User: The target is the branched chain amino acid ABC transporter ATPase from Enterobacteriaceae.

Target sequence: MTIPLLEINSLSFSYKVNLPPVFNNLSLKIEQGELIGLLGENGAGKTTLFNLIRGGVSNYEGTLKRNFSGGELVSLPQVINLSGTLRNEEVLDLICCFNKLTKKQAWTELNHKWNDNFFIRYDKIRRKRTYTVSYGEKRWLIISLMLTLCKNARLFLLDEPTVGIDIQYRMMLWN

Starting minibinder: MPKFYIKDKFEDPQDLIDVVEFIEFLAENFGLKVRISPEPDDDDEFYLLVVLYNDDGEIRIYFVVDREQIENVFEYLEEQ

Predicted complex (target, then binder):
């Protein structure tokens, strides 16, 4: 497949006319099946880019073409406000329900994608409440489940890729 | 359609609000609408019912709660 999922050509954007532009002639292309990780300092426009891609910002110059629907995009911000009281197995159960998967179907998909590596790590935390595990472990769990079980997703946007996940992605340094 | 019961007692009223926020986050990523309502029980217990739905069906999540927790959740939701 060579049709890009997202194509941005010469995009310029400022929140207000009298403020410095957030983007000035930005061009970007994302191909189908790519996983893009954004790296950069706070204030470099990462959140604004995510909002542009999601369709939450529309007063820009240039062109932005999306070849996907809203249900085909999964975006994970740098900070995810997770419920501290849910057990990690309940988080899995919810994601299964949202994707209309039985637990058996979900296990099959997770085993195909990650082999035993997911289960070994998950089994250590499955009965723990989310507030008892590190933020990195919470993020690892959410990203691993979403990448594997969101069958309709065609584009994943990850703000600062998660440590400890063995996945292929294209790093983009954002200045 | 699947029904979930989260029967663990919440120790802090904020914990229930955090769970609701997480469910709303997931619903947004899956294109589901959210409806939240109290469901009283004759045994002096209350359920907070969270319904996640679209044209294809719905998911129901029940939390065992008390009156104060319900009031806190709805005060939070009204401030949003």
């Amino acid at each position: 497949m060579t049709i890009p999922l997202l194509e941005i050509n010469s995009l310029s954007f400022s929140y207000k006319v009298n403020l410095p532009p957030v983007f000035n002639n930005l061009s970007l292309k994302i191909e189908q099946g790519e996983l893009i990780g954004l790296l950069g300092e706070n204030g470099a426009g990462k959140t604004t880019l995510f909002n542009l891609i999601r369709g939450g910002v529309s007063n820009y110059e240039g062109t932005l073409k999306r070849n996907f629907s809203g249900g085909e995009l999964v975006s994970l911000p740098q900070v995810i406000n997770l419920s501290g009281t849910l057990r990690n197995e309940e988080v899995l159960d919810l994601i299964c329900c949202f994707n209309k998967l039985t637990k058996k179907q979900a296990w099959t998909e997770l085993n195909h994608k990650w082999n035993d590596n997911f289960f070994i790590r998950y089994d250590k935390i499955r009965r723990k409440r989310t507030y008892t595990v590190s933020y990195g472990e919470k993020r690892w769990l959410i990203i691993s489940l979403m990448l594997t079980l969101c069958k309709n997703a065609r584009l994943f946007l990850l703000d600062e890729p998660t440590v400890g996940i063995d996945i292929q992605y294209r790093m983009m340094l954002w200045n | 359609m699947p029904k979930f019961y989260i029967k663990d007692k919440f120790e802090d009223p904020q914990d229930l609000i955090d769970v609701v926020e997480f469910i709303e986050f997931l619903a947004e990523n899956f294109g589901l609408k959210v409806r939240i309502s109290p469901e009283p029980d004759d045994d002096d217990e209350f359920y907070l019912l969270v319904v996640l739905y679209n044209d294809d069906g719905e998911i129901r999540i029940y939390f065992v709660v008390d009156r104060e927790q319900i009031e806190n959740v709805f005060e939070y939701l009204e401030e949003q």

All structures here are computed models of binder and target together, so every binding outcome is a prediction rather than a measurement.

What does L26M, in the binder's first helix, do?

Reply: Predicted affinity falls. Neither the start nor this variant docks reliably, so contacts cannot explain why flexible methionine fares worse than leucine.

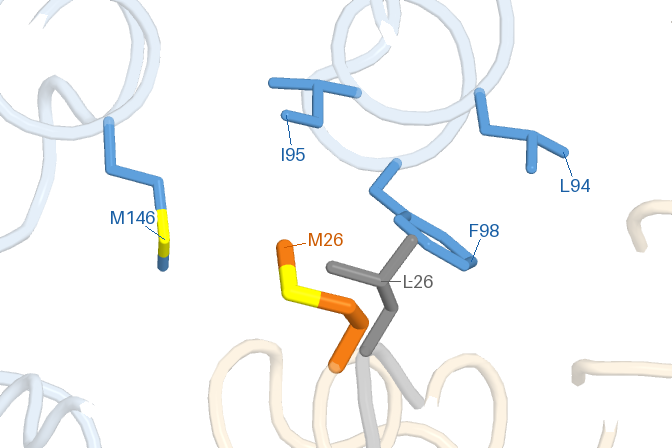
L26M (old side chain gray, new orange) with target L94, I95, F98 and M146 (blue). Each close-up shows one of several predicted models, with close polar atoms joined by dashes; some don't hold up in repeat predictions, and the text doesn't count them.

User: What about L32I, in a loop?

Reply: It is predicted to weaken binding. Isoleucine branches closer to the backbone, but without a dependable pose the cause is unclear.

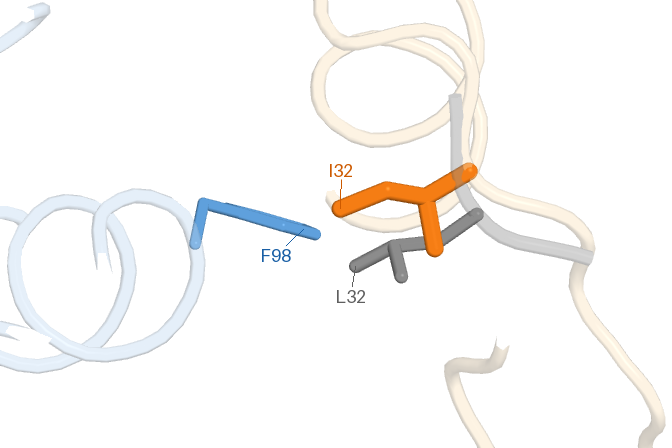
L32I with target F98.

User: And F4Y in the first strand, with E11D in a loop?

Reply: Predicted binding is essentially unchanged. Adding a hydroxyl and shortening an acidic side chain leaves the binder's placement uncertain, and neither edit is kept.

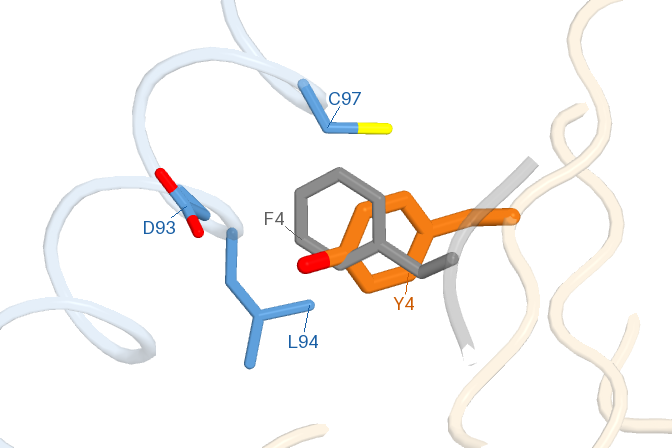
F4Y with target D93, L94 and C97.

User: How about F22V and L26Y, both in the first helix?

Reply: This variant is less likely to bind, by the model. One position loses a ring and the other gains one, with no trustworthy contacts to interpret. The start remains the running best.

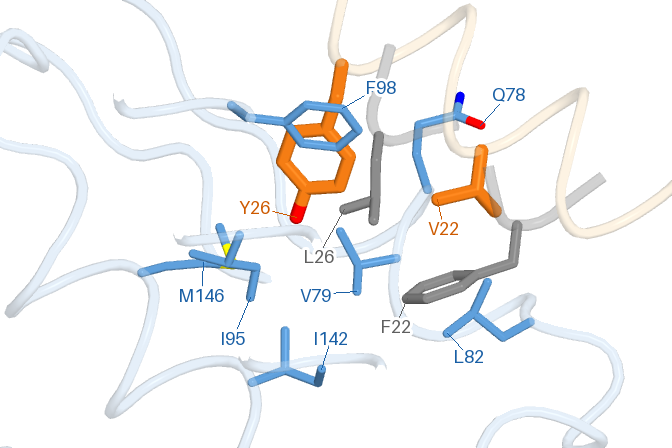
F22V and L26Y with target L82, I95, F98, I142 and M146.

User: What do D15E and V19A do in that helix?

Reply: Predicted affinity rises, making this the running best. The binder now has a credible pose, with E15 grazing target S83 and T85, and A19 just reaching S83. A longer acid and a smaller neighbor may suit this target loop, though their effects cannot be separated.

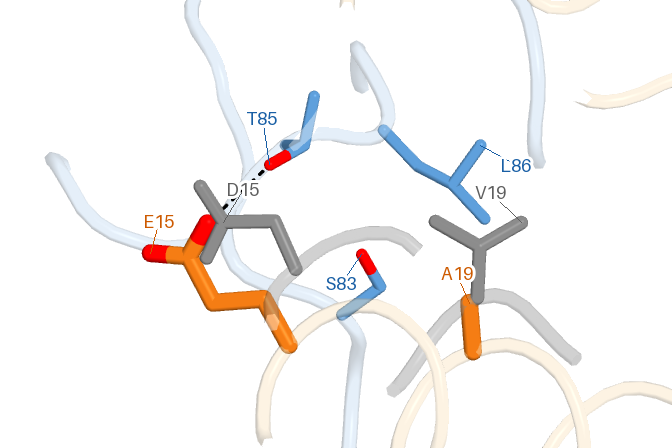
D15E and V19A with target S83, T85 and L86.

User: What if the loop edit F10M is added?

Reply: Predicted binding is improved, and M10 is kept. Like phenylalanine, it rests against target T85, while binder F4 gains contact with target D93. The flexible chain may let the nearby strand settle closer.

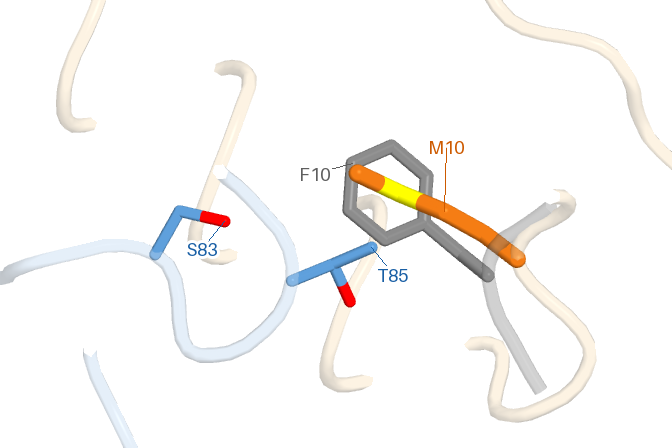
F10M with target S83 and T85.

User: And D18N with F30H, in the first helix?

Reply: Predicted affinity rises sharply, and both join the running best. Binder position 18 shifts from target N81 to S83. H30 gives up phenylalanine's contacts with target M146 and C150, keeps F98 and N99, and adds a hydrogen bond to N99.

Elsewhere, binder E15 gains hydrogen bonds to target S83 and binder M10 reaches target L86, while binder I61 leaves target L94. The new polar bonds plausibly help, but neither edit can take sole credit.

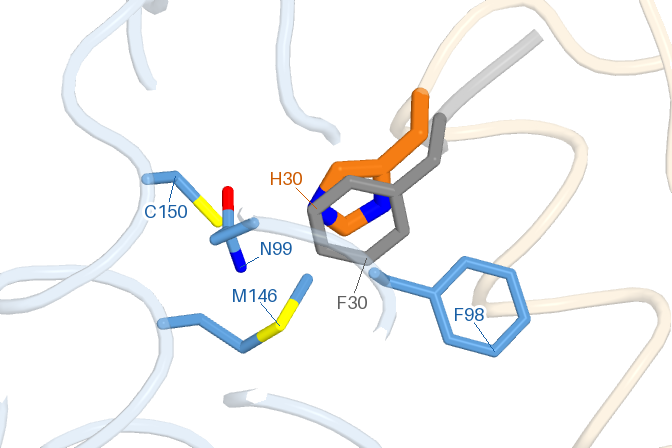
F30H with target F98, N99, M146 and C150.

User: What happens with F22I and I23V, in the same helix?

Reply: Predicted binding is greatly reduced. Binder F22 nestles among target I80, L82, V91, L94 and I142, whereas isoleucine meets L82, G84 and L86. Binder I23 lies against target L94, but valine only brushes L94 and L86. Binder M10 also loses target S83 and L86. The smaller side chains probably underfill this hydrophobic patch.

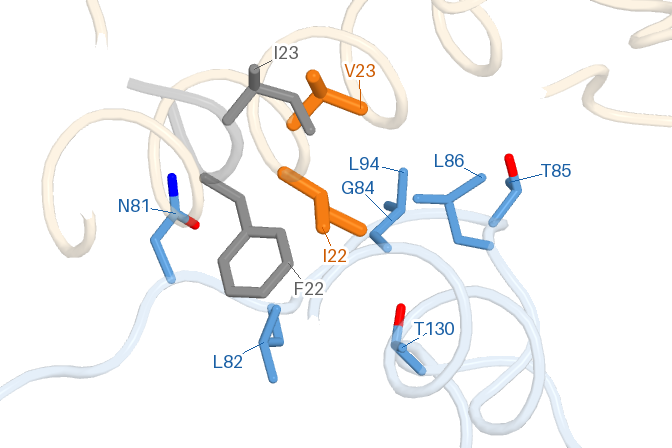
F22I and I23V with target L82, G84, L86 and L94.

User: How does L26F fare?

Reply: It is predicted to bind far more weakly. In the running best, L26 fits against target I95, F98 and M146; with phenylalanine, no reliable pose remains. Alongside the methionine variant and the paired tyrosine edit, this suggests that the site prefers leucine's shape.

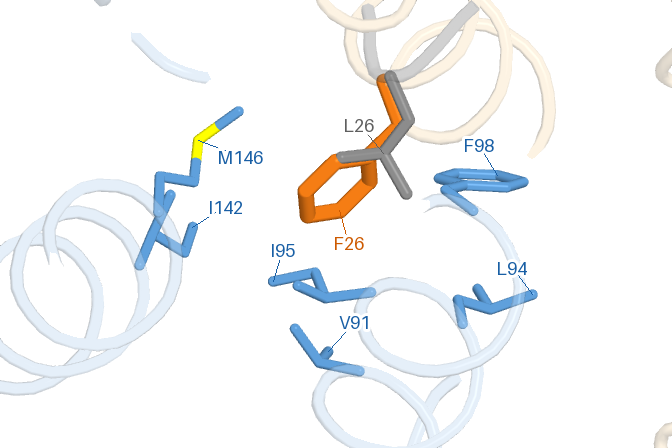
L26F with target L94, I95, F98 and M146.

User: What about the helix edits E15R and F22R?

Reply: Predicted affinity falls steeply, and docking becomes uncertain. Binder E15 normally hydrogen-bonds to target S83 and the backbone of G84 and T85. Arginine's side chain cannot replace it as an acceptor, and R22 would bring charge into a hydrophobic patch. Either could be responsible.

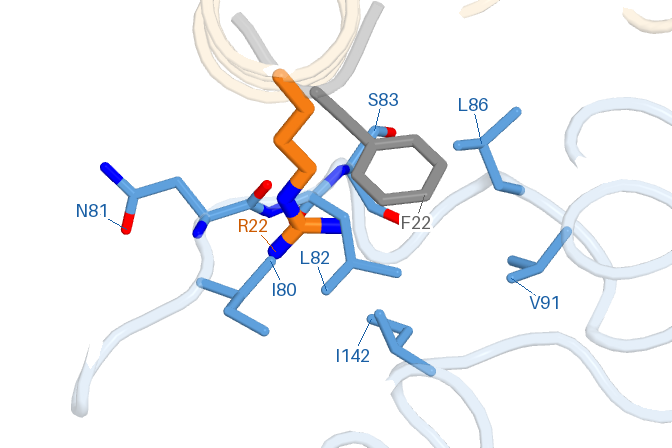
F22R laid onto the earlier design's pose, with target I80, L82, V91 and I142.

User: And F4Y on its own?

Reply: It is predicted to strengthen binding and becomes the running best. The ring still lies against target D93 and L94, and tyrosine adds hydrogen bonds to target E90 and D93. Binder I6 and I61 gain contact with target L94, though some packing elsewhere is lost.

The hydroxyl seems well suited to these acids. Its earlier neutral showing might reflect the unsettled interface or the accompanying E11D.

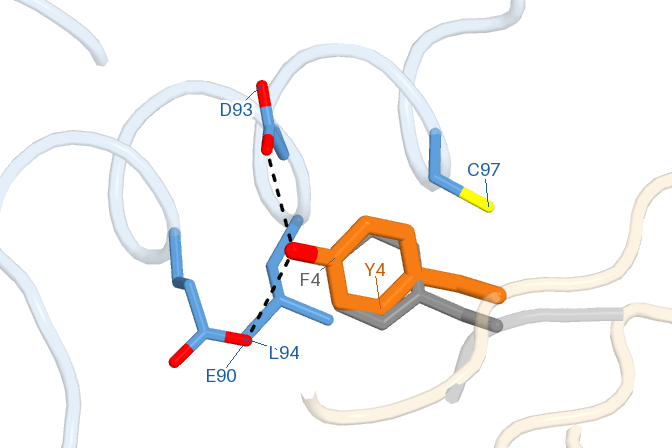
F4Y with target E90, D93, L94 and C97.

User: What does I6P do in the following loop?

Reply: Predicted binding is much reduced. Isoleucine touches target L86 and L94, while proline keeps only L86. Hydrogen bonds from binder Y4 to target D93 and binder E15 to target T85 also vanish, suggesting that proline's constrained backbone disturbs the wider interface.

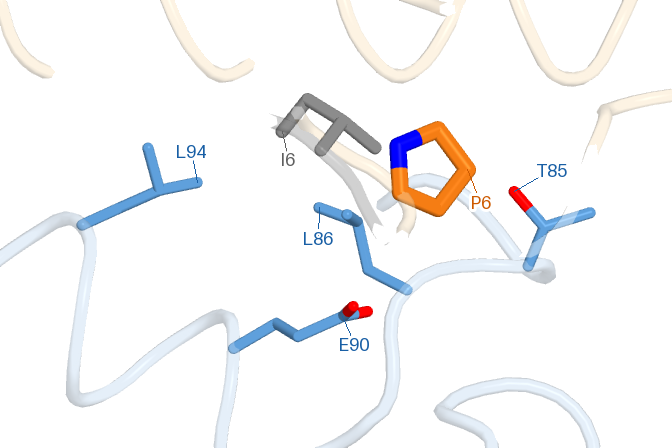
I6P with target T85, L86, E90 and L94.

User: How about F25M in the first helix, with R60V in the fourth strand?

Reply: By the model, this variant is far less likely to bind, and it has no settled pose. Binder F25 covers target P77, I80 and M146, while binder R60 makes no consistent target contact. Losing the broad ring may cost packing, but R60V could affect the binder's own fold.

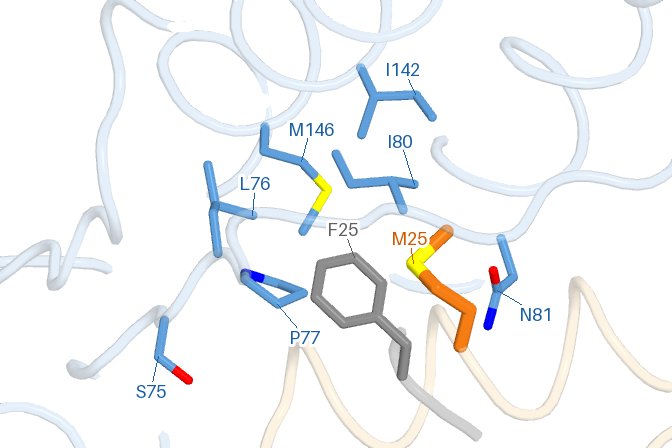
F25M with target P77, I80 and M146.

User: And the loop edit E11D, with I59V in the fourth strand?

Reply: Predicted affinity falls a long way, leaving no dependable pose. Binder I59 leans on target F98, which valine may struggle to reach. Binder E11 has no lasting target partner, but an indirect effect remains possible.

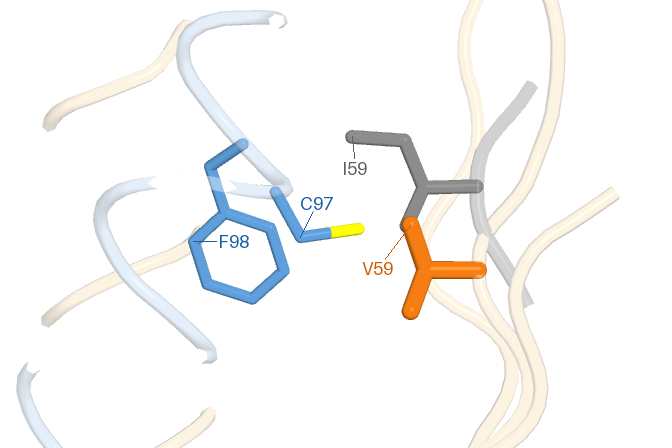
I59V with target C97 and F98.

User: What comes of G57D, in that strand?

Reply: Predicted binding stays about the same. Aspartate forms a salt bridge with target K100 where glycine has no stable contact. The cost of shedding water or replacing a flexible glycine may offset it. The running best keeps G57.

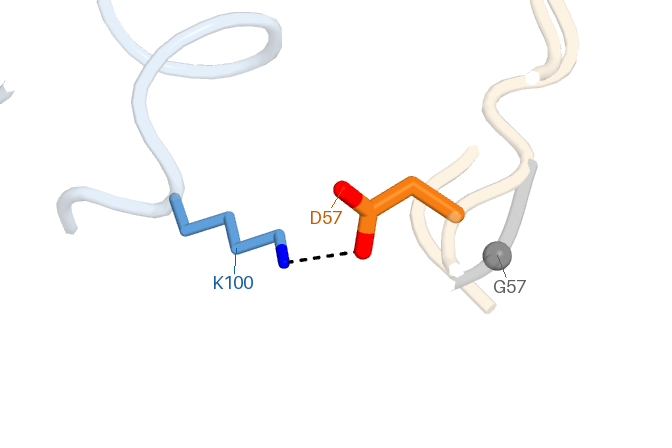
G57D with target K100.

User: What about the loop edit K9P?

Reply: It is predicted to weaken binding greatly, and the pose becomes unreliable. Binder K9 only skims target T85, so that contact explains little. Proline may distort the loop that positions its neighbors.

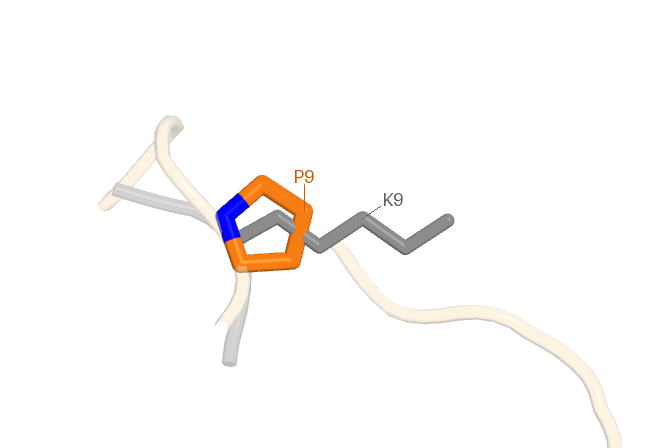
K9P laid onto the earlier design's pose, with no target residue close enough to draw.

User: And K7R in that loop, with R60V?

Reply: This variant is predicted to bind much more weakly and no longer docks convincingly. Binder K7 forms salt bridges with target E89 and D93, plus packing and a backbone hydrogen bond with E90. Arginine keeps the charge, but its broader tip may fit poorly. However, both variants containing R60V fare badly, so K7R cannot be singled out.

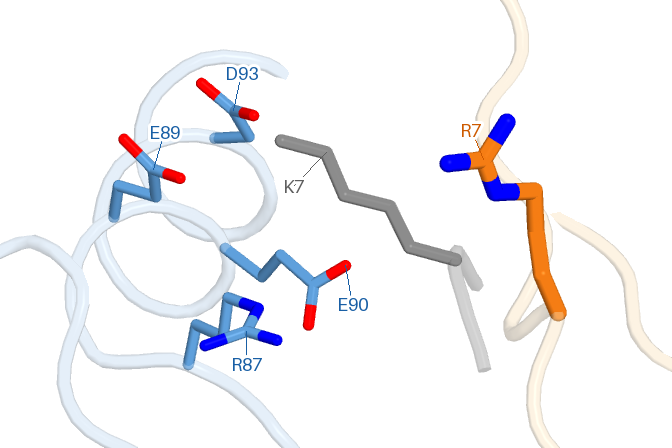
K7R with target R87, E89, E90 and D93.

User: Which design is best overall, and what does this target want from a binder?

Reply: The best carries F4Y, F10M, D15E, D18N, V19A and F30H, and is predicted to bind far more tightly than the start.

Its sequence: MPKYYIKDKMEDPQELINAVEFIEFLAENHGLKVRISPEPDDDDEFYLLVVLYNDDGEIRIYFVVDREQIENVFEYLEEQ

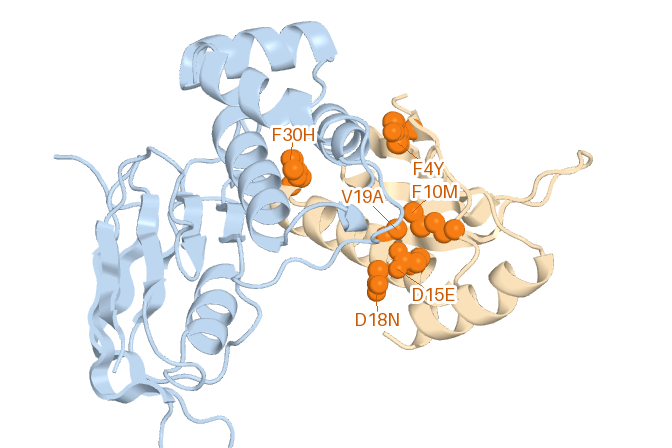
The final complex, with the target pale blue, the binder pale orange and side chains that differ from the start as orange spheres.

The predictions favor a hydrophobic helix face, with aromatic F22 and F25 and aliphatic I23 and L26 covering the target patch around I80, L82, L94, I95 and M146. Binder I6 and I61 add nonpolar contact with target L94, and binder L32, L52 and I59 with target F98.

Around that core, they favor matched polar groups: binder Y4 bonding to target E90 and D93, E15 to the target's S83 to T85 loop, and H30 to target N99. Flexible M10 and neutral N18 on the binder also rest on that loop. Salt bridges link binder K7 to target E89 and D93, binder D8 to target R87 and R129, and binder E28 to target R54.

They disfavor proline at binder positions 6 and 9 and replacing L26 with methionine or an aromatic. Less certainly, because the edits come in pairs, they argue against shrinking or charging the hydrophobic contacts, reversing E15's charge, or introducing K7R or R60V.